Editing an antibody against a bacterial immunity protein

The starting design was an antibody Fv, modelled with its heavy-chain loops gathered around the last helix and tail of its target and its light-chain loops on the neighbouring surface. That target was a contact-dependent growth inhibition system immunity protein from Kitasatospora herbaricolor. All structures and binding effects here were predictions from evaluating computer-built interfaces, not measurements.

Target: MMEYLAASYFHQDYRLESDSPIGNLGRFLENEGAAAGQELLSEIQVILSCDMSESEIREIWIETYRSAYNPGVDGITNRKWMECMAAFLASHLDGL

Starting design: VH: QVQLVESGGGVVQPGRSLRLSCAASGFTFSDYGMHWVRQAPGKGLEWVAVIYSVGGLTYYADSVKGRFTISRDNSKNTLYLQMNSLRAEDTAVYYCARNGYTFPSGGAYLDIWGQGTMVTVSS VL: DIQMTQSPSTLSASVGDRVTITCRASQSLSGPVAWYQQKPGKAPKLLIYKTSTLQSGVPLRFSGSGSGTEFTLTISSLQPDDFATYYCQQFLVTLTFGQGTKVEIK

The predicted pose of the binder on its target:
Amino acid sequence: MMEYLAASYFHQDYRLESDSPIGNLGRFLENEGAAAGQELLSEIQVILSCDMSESEIREIWIETYRSAYNPGVDGITNRKWMECMAAFLASHLDGL
Amino acid sequence: QVQLVESGGGVVQPGRSLRLSCAASGFTFSDYGMHWVRQAPGKGLEWVAVIYSVGGLTYYADSVKGRFTISRDNSKNTLYLQMNSLRAEDTAVYYCARNGYTFPSGGAYLDIWGQGTMVTVSS
Amino acid sequence: DIQMTQSPSTLSASVGDRVTITCRASQSLSGPVAWYQQKPGKAPKLLIYKTSTLQSGVPLRFSGSGSGTEFTLTISSLQPDDFATYYCQQFLVTLTFGQGTKVEIK
């Protein structure tokens, strides 16, 4: 699911989709639905539960999945970005 | 009638512990994320912690990380805040609050609040 | 991470006045904003969520708007019940409240 998120919502023109990277994640939930959101949350939780370095998480998000969004441009680590996405998904999937 | 009722506040000395409870009624407690928010006397609102129903995820304000633990017992419709190593700056009214339904992108907002319980940390 | 700055900190107004309260986020990573009303000795009450959606039971004289880093709460014609402190709130991993705006009788 994360590969699809990166390719479809964090492509080279991702800034045209929304005013913020979190806004693009909101569009993902709107278009793909709660089941896709829950799958994505589970994948993020696996990454965060592993003893991965910042460079390993960056490699997954930037190099492996080829996301055009670099969290560094907003002054945050790739680990922090994964945490932001997890918190967003948890908040917006509650009560479904 | 949707209701949240906090209890367990009191006067304690610095370094001591206190456990707050929040009893929920009138809604399906297990479906909602729950928050603690505090307000020091004469001051503004400060968010403390959340526990979501999805994934059992918890997050804390930096000011309380490592000292406070949020938890819930869905069979008792009760939210808890375990407060350890209390400091004078923890003196506040503590509110529990329900996270409103936000799917897909409504942000986080607190639609139901308790009346609060006072915690005073003083020598 | 996100800091929310409200202006003004205190506002004196008369019944019937149009009141505008501004909330500014420190970062453009903005999500929707919520607004709360609090009266002395009472718990906060949700007024507006998703920047502009009124909570059930909130009078139509309240409205919210904004995007990016700047958000506003407007009371079109101030009523006696509206003298209170107002807080904005935003979410990114954690919740962040503005410092509050006290609306007082002139």

Numbering runs sequentially along each chain. Heavy-chain Gly33, Ser53 and Val54 hydrogen-bonded to target Asp94, while heavy-chain Phe103 lay among target Leu29, His92, Leu93 and Leu96. Light-chain Phe91, Leu92 and Val93 covered a patch around target Cys84 and Ala87. Each round edited the template, the best design so far, and was compared with it.

Round 1 changed heavy-chain Ser53 to Arg and light-chain Leu29 to Gln, for a large predicted loss. The serine had hydrogen-bonded to target Asp94, and the leucine had rested on target Pro21 and Asp74. The variant could not be placed reliably, so its contacts were unknown. Arginine complements aspartate in charge, but may have been too long here.

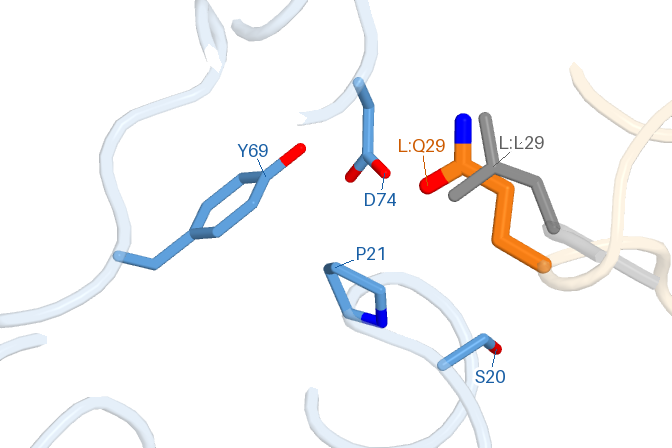
Light-chain Leu29 to Gln, overlaid on the template's pose near target Pro21 and Asp74, with the old side chain gray, the new one orange and target residues blue. In every panel, a dashed line is a polar contact in that particular model; a bond that most other predictions lack is treated as absent in the text.

Round 2 combined heavy-chain Asp31 to Asn and Gly106 to Lys with light-chain Leu92 to Asn. The predicted loss was large, and the binding position became uncertain. Gly106 had bonded through its backbone to target His92, perhaps leaving little space for lysine, while asparagine was a polar substitute for a leucine lying against target Ile22 and Cys84.

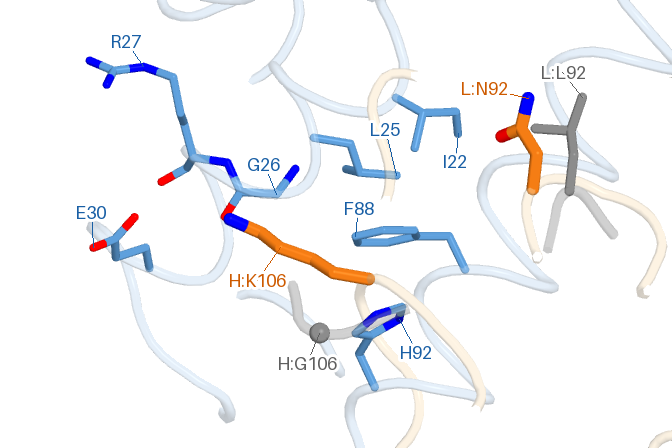
Light-chain Leu92 to Asn and heavy-chain Gly106 to Lys, overlaid on the template's pose near target Ile22 and His92.

In round 3, heavy-chain Ser105 to Phe, heavy-chain Gly107 to Tyr and light-chain Ser30 to Asp brought a large predicted loss. Ser105 had touched target Gly26, and the backbone of Gly107 had bonded to target His92. No dependable complex emerged, though a ring replacing that glycine could have crowded the loop.

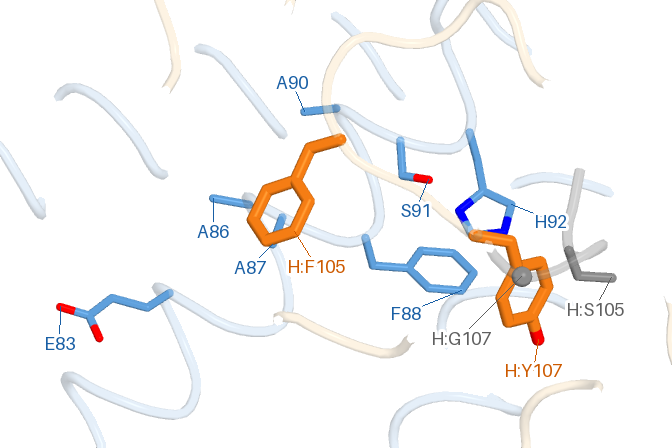
Heavy-chain Ser105 to Phe and Gly107 to Tyr, overlaid on the template's pose near target Phe88, Ser91 and His92.

Round 4 made heavy-chain Pro104 to Ala and Ser105 to Thr, again a large predicted loss with no settled orientation. The proline had leaned on target Leu29 and Glu30. Proline also restricts the backbone, so removing it may have loosened the loop.

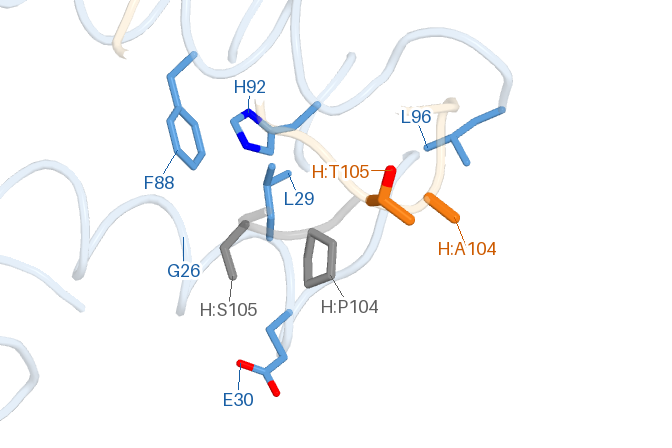
Heavy-chain Pro104 to Ala and Ser105 to Thr, overlaid on the template's pose near target Gly26, Leu29 and Glu30.

Round 5 introduced heavy-chain Ser53 to Tyr, Gly107 to Phe and Ala108 to Tyr. A large predicted loss followed. These small residues had sat beside target Asp94, His92 and Ser91, respectively. Three rings may have been too much bulk, although the model was too uncertain to show where.

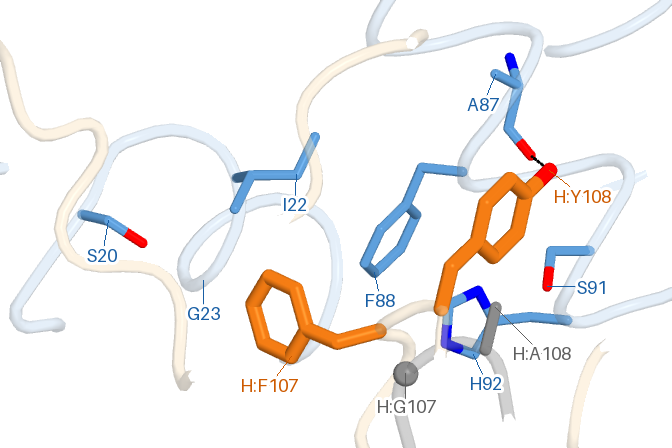
Heavy-chain Ala108 to Tyr and Gly107 to Phe, with target Phe88, Ser91 and His92.

Heavy-chain Ser53 to Glu, Asn99 to Arg and Ser105 to Asp made up round 6, which gave a large predicted loss. The fit was unresolved, but glutamate would have put a negative charge beside target Asp94, where serine had supplied a hydrogen bond. The other edits added charges near target Ser91 and Gly26.

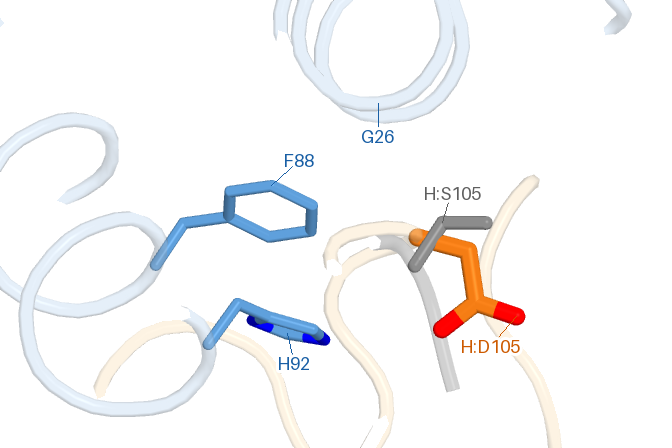
Heavy-chain Ser105 to Asp, overlaid on the template's pose near target Gly26, Phe88 and His92.

Round 7 tried heavy-chain Asp31 to Ile, Gly33 to Arg and Ser105 to Arg, and the predicted loss was large. Positions 31 and 33 had held target Gly95 and Asp94 through backbone bonds. No trustworthy arrangement was found, possibly because arginine could not approach the tail as closely as Gly33 had.

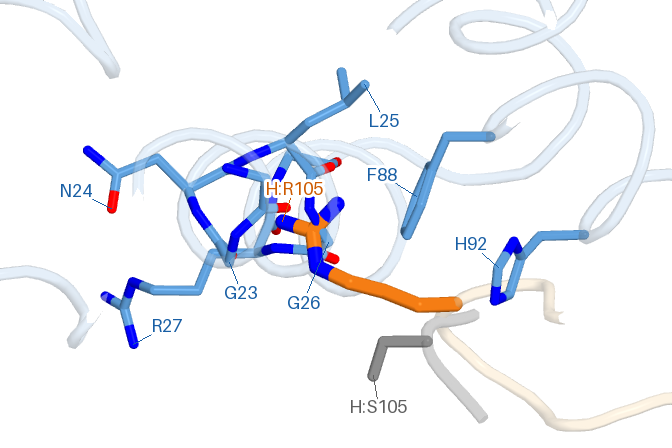
Heavy-chain Ser105 to Arg, overlaid on the template's pose near target Ile22, Gly26, Phe88 and His92.

Round 8 joined heavy-chain Asp31 to Arg and Gly55 to Arg with light-chain Ser30 to Gly. This was a predicted gain, and all three edits entered the template. Gly55 had only grazed target Gln45, whereas Arg55 hydrogen-bonded to the backbone of target Gln38 and lay along Leu41 and Ser42. Its long stem and polar tip seemed to suit that mixed surface, and heavy-chain Leu57 now reached target Leu41 too. Arg31 kept the backbone bond to target Gly95, while light-chain position 30 lost a faint touch on target Ser20. Arg55 was the likeliest contributor, but was not tested alone.

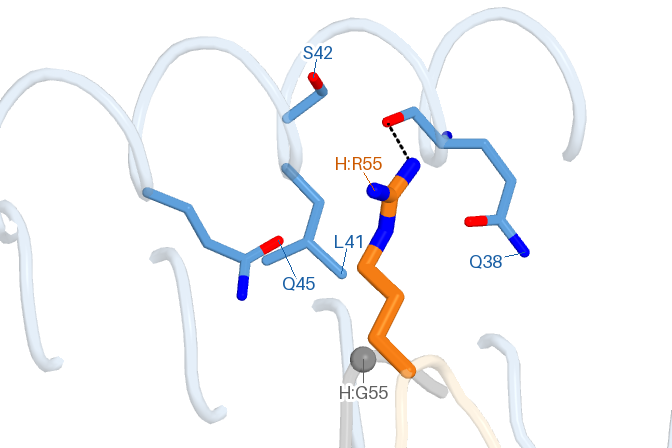
Heavy-chain Gly55 to Arg, with target Gln38, Leu41, Ser42 and Gln45.

In round 9, heavy-chain Gly100 to Ser, Ser105 to Tyr and Ala108 to Val produced a predicted gain and were carried forward. Ser105 had by then made only glancing contact, but tyrosine settled against target Ile22, Phe88 and His92, a largely hydrophobic and aromatic patch suited to a ring. Ser100 had no lasting contact, and Val108 only brushed the target. The earlier loss involving Phe105 might therefore have come from its companion edits.

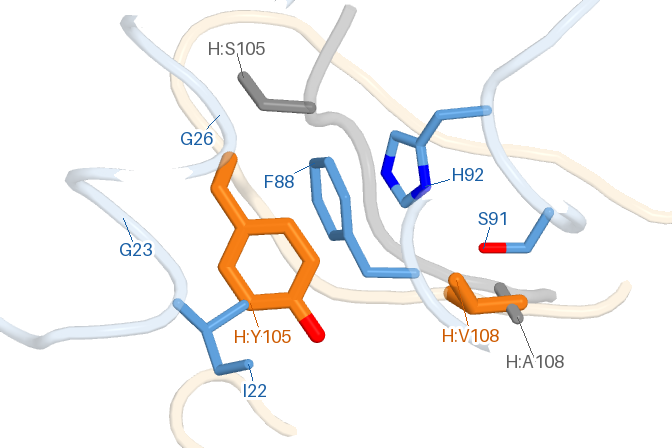
Heavy-chain Ser105 to Tyr and Ala108 to Val, with target Ile22, Phe88, Ser91 and His92.

Round 10 changed heavy-chain Tyr52 to Trp, Leu57 to Asn and Phe103 to Ile, at a large predicted loss. Tyr52 had covered target Ala90 and Ser91, Leu57 had met target Leu41 and Ala90, and Phe103 had reached target Leu29, Glu30 and His92. All three packing sites changed in shape or polarity, and the unreliable model could not separate their effects.

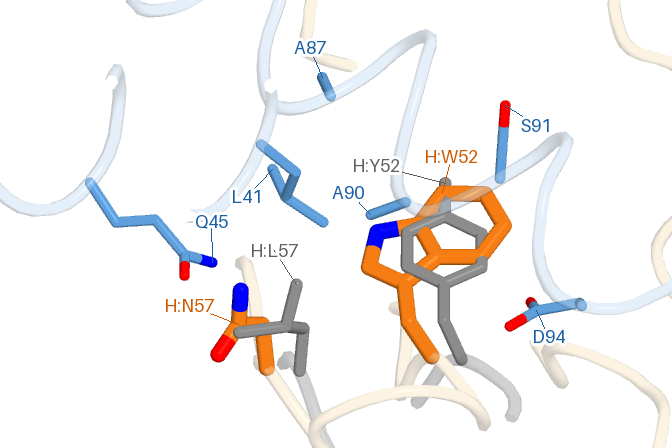
Heavy-chain Tyr52 to Trp and Leu57 to Asn, with target Leu41, Ala90 and Ser91.

Round 11 made heavy-chain Arg55 to Gly, Phe103 to Tyr and Tyr105 to Ser. The result was a large predicted loss. Gly55 gave up the bonds to target Gln38, Ser42 and Gln45, and Ser105 traded the patch around target Phe88 for Gly26 alone. Tyr103 bonded to the backbone of target Ala34 and touched Leu96, but left phenylalanine's former partners. The outcome was consistent with Arg55 and Tyr105 mattering, without isolating either.

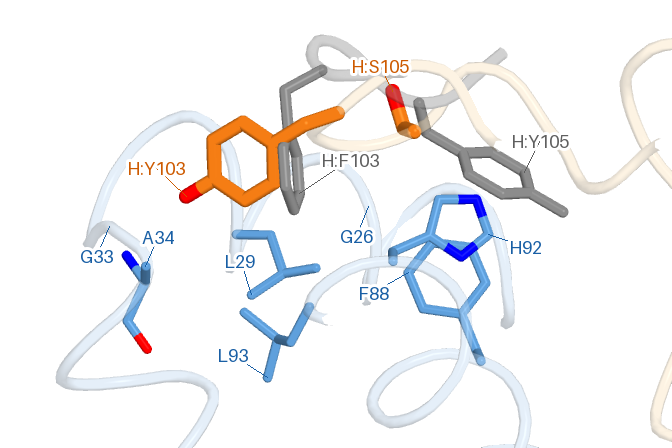
Heavy-chain Phe103 to Tyr and Tyr105 to Ser, with the old binder overlaid on the new pose near target Leu29, Ala34, Phe88 and His92.

Round 12 paired heavy-chain Asn99 to Ser with light-chain Val33 to Pro, yielding a predicted gain and a new template. Neither new residue held a persistent target contact, and a bond from Asn99 to the backbone of target Ser91 disappeared. Elsewhere, heavy-chain Val54 bonded to target Asp94, and heavy-chain Arg55 added a bond to target Gln38. The direct contacts did not explain the gain, which may have reflected loop positioning.

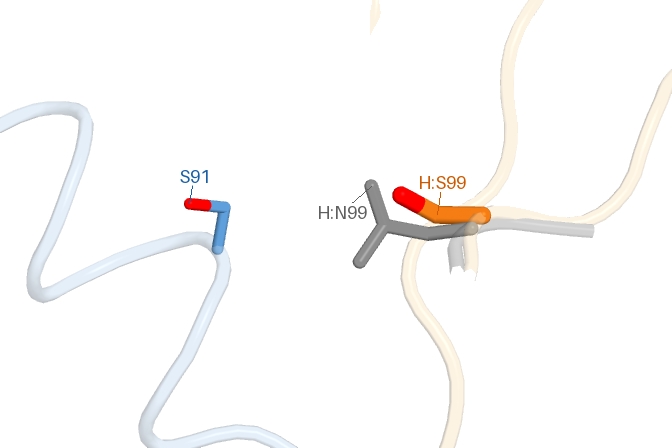
Heavy-chain Asn99 to Ser, with target Ser91.

For round 13, heavy-chain Ser53 to Asn, Tyr59 to Phe and Tyr101 to Phe gave a predicted loss. Asn53 kept the backbone bond to target Asp94 but not serine's side-chain bond. Phe101 still lay on target Ser91 and His92 but, lacking a hydroxyl, lost the bonds to the backbone of His92 and Asp94. Phe59 preserved the contact with target Ala87. Missing hydrogen bonds, including some from heavy-chain Arg55, were a plausible cause.

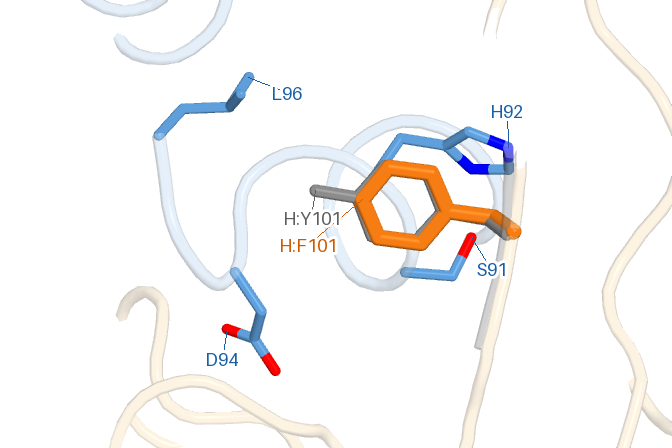
Heavy-chain Tyr101 to Phe, with target Ser91, His92, Asp94 and Leu96.

Round 14, heavy-chain Ser53 to Ile and Val108 to Phe, ended in a large predicted loss and an uncertain placement. Isoleucine had no hydroxyl to offer target Asp94, and phenylalanine added bulk where valine had skimmed target Ser91 and His92.

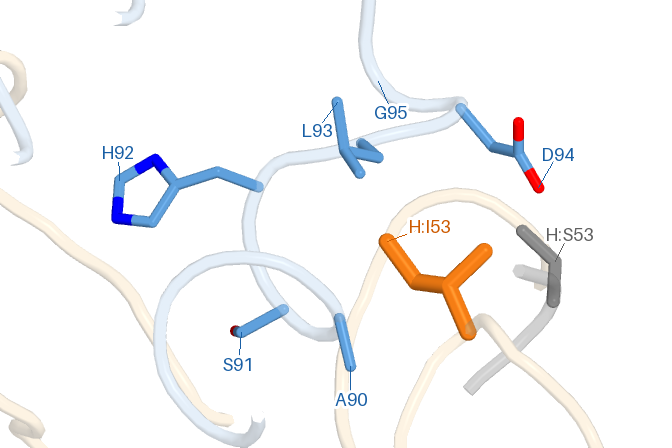
Heavy-chain Ser53 to Ile, with target Leu93, Asp94 and Gly95.

Round 15 brought heavy-chain Arg55 to Trp, Tyr101 to Gln and Phe103 to His, with a large predicted loss. Tryptophan still rested on target Leu41 and Ser42 but made none of arginine's hydrogen bonds. Gln101 and His103 kept only marginal contacts near the target's tail, suggesting that these more polar side chains could not replace the rings' packing.

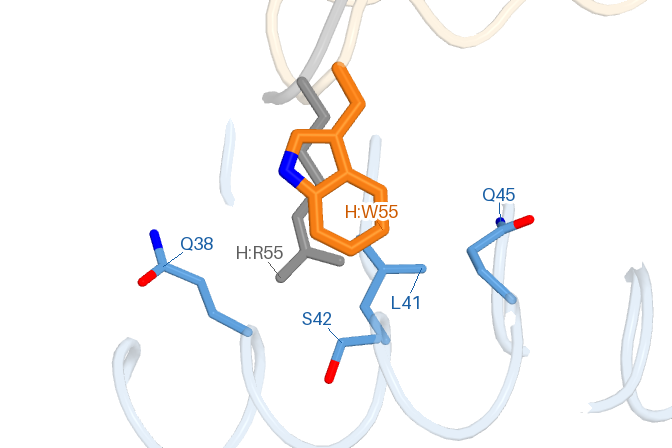
Heavy-chain Arg55 to Trp, with target Gln38, Leu41, Ser42 and Gln45.

In round 16, the edits were heavy-chain Tyr59 to Asp, heavy-chain Gly107 to Arg and light-chain Leu29 to Trp. The predicted loss was large, with no well-defined complex. Aspartate put a charge where a ring had covered target Ala87, arginine added bulk near target His92, and tryptophan may have overfilled leucine's place among target Pro21, Asp74 and Ile76.

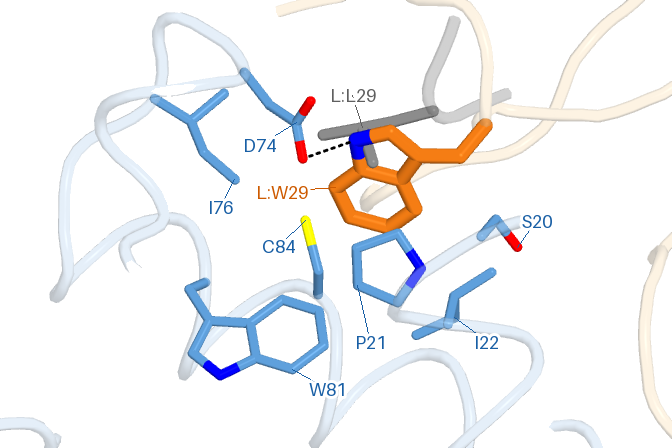
Light-chain Leu29 to Trp, with target Pro21, Asp74 and Ile76.

Round 17 combined heavy-chain Tyr52 to Lys and Arg55 to Gln with light-chain Phe91 to Lys, another large predicted loss. The new contacts could not be established. The lysines replaced rings lying on target Ala90 and on Ala87 and Phe88, surfaces probably ill suited to charge, and glutamine lacked arginine's reach.

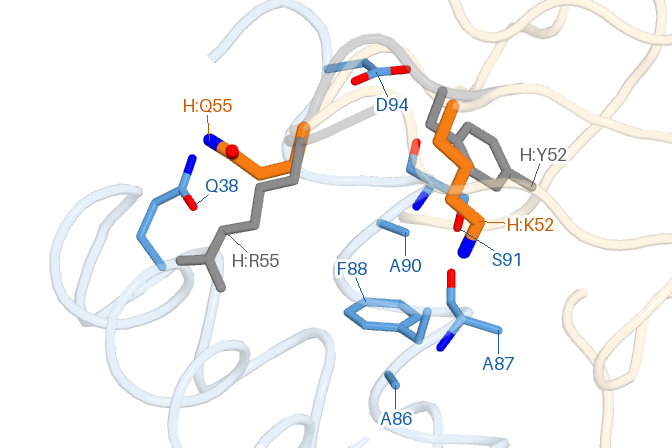
Heavy-chain Tyr52 to Lys and Arg55 to Gln, overlaid on the template's pose near target Gln38, Ala90 and Asp94.

Round 18 made heavy-chain Val54 to Asn, Phe103 to Leu and Tyr105 to Leu, and gave a predicted loss. Asn54 kept valine's contacts and added a bond to target Gln38. Leu103 stayed on target Leu29 and His92 while shifting toward Gly26 and Phe88. Leu105, however, only grazed target Ile22, suggesting that it could not span the surface tyrosine had covered.

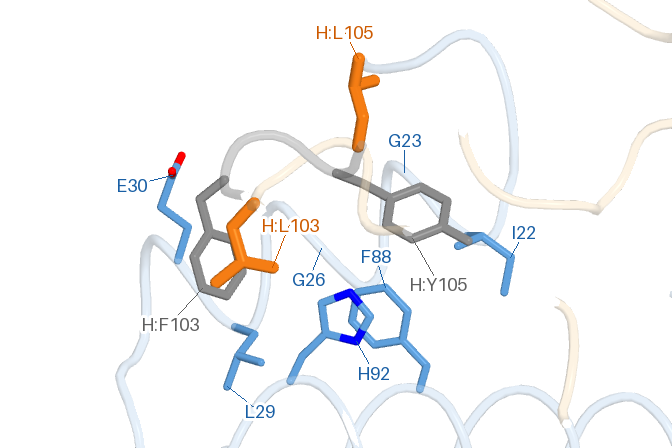
Heavy-chain Phe103 to Leu and Tyr105 to Leu, with target Ile22, Leu29, Phe88 and His92.

The best design was the template from round 12, a large predicted gain over the start with a confidently modelled interface. It carried heavy-chain Arg31, Arg55, Ser99, Ser100, Tyr105 and Val108, plus light-chain Gly30 and Pro33.

Final design: VH: QVQLVESGGGVVQPGRSLRLSCAASGFTFSRYGMHWVRQAPGKGLEWVAVIYSVRGLTYYADSVKGRFTISRDNSKNTLYLQMNSLRAEDTAVYYCARSSYTFPYGGVYLDIWGQGTMVTVSS VL: DIQMTQSPSTLSASVGDRVTITCRASQSLGGPPAWYQQKPGKAPKLLIYKTSTLQSGVPLRFSGSGSGTEFTLTISSLQPDDFATYYCQQFLVTLTFGQGTKVEIK

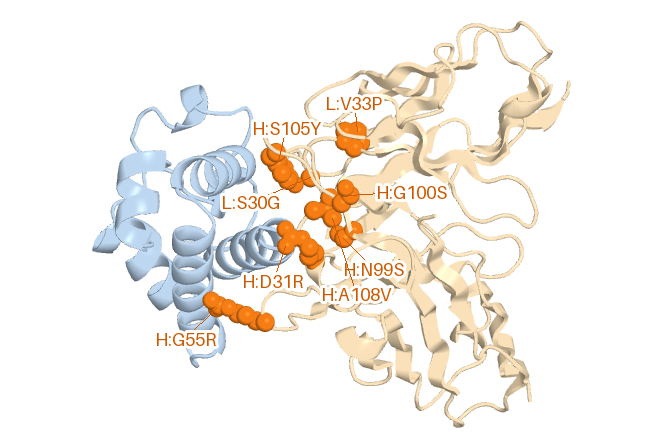
The final complex, with the target pale blue, the binder pale orange and side chains differing from the start as orange spheres.

The predictions favored a binder that hydrogen-bonded to the target's tail and covered the nearby helices with rings. On the heavy chain, that meant small Ser53 at target Asp94, Tyr101 with its hydroxyl at the target backbone, and long, polar Arg55 along target Gln38 to Gln45. Heavy-chain Tyr52, Phe103 and Tyr105 supplied aromatic packing around target Ala90, Leu29 and Phe88, respectively, while light-chain Leu29, Phe91, Leu92 and Val93 provided further hydrophobic cover.

The changes to avoid, by these predictions, were larger residues at heavy-chain Ser53, side chains at heavy-chain Gly33, Gly106 or Gly107, and charged or polar replacements at the packing positions. Because edits always came in groups, these preferences remained inferences about individual residues.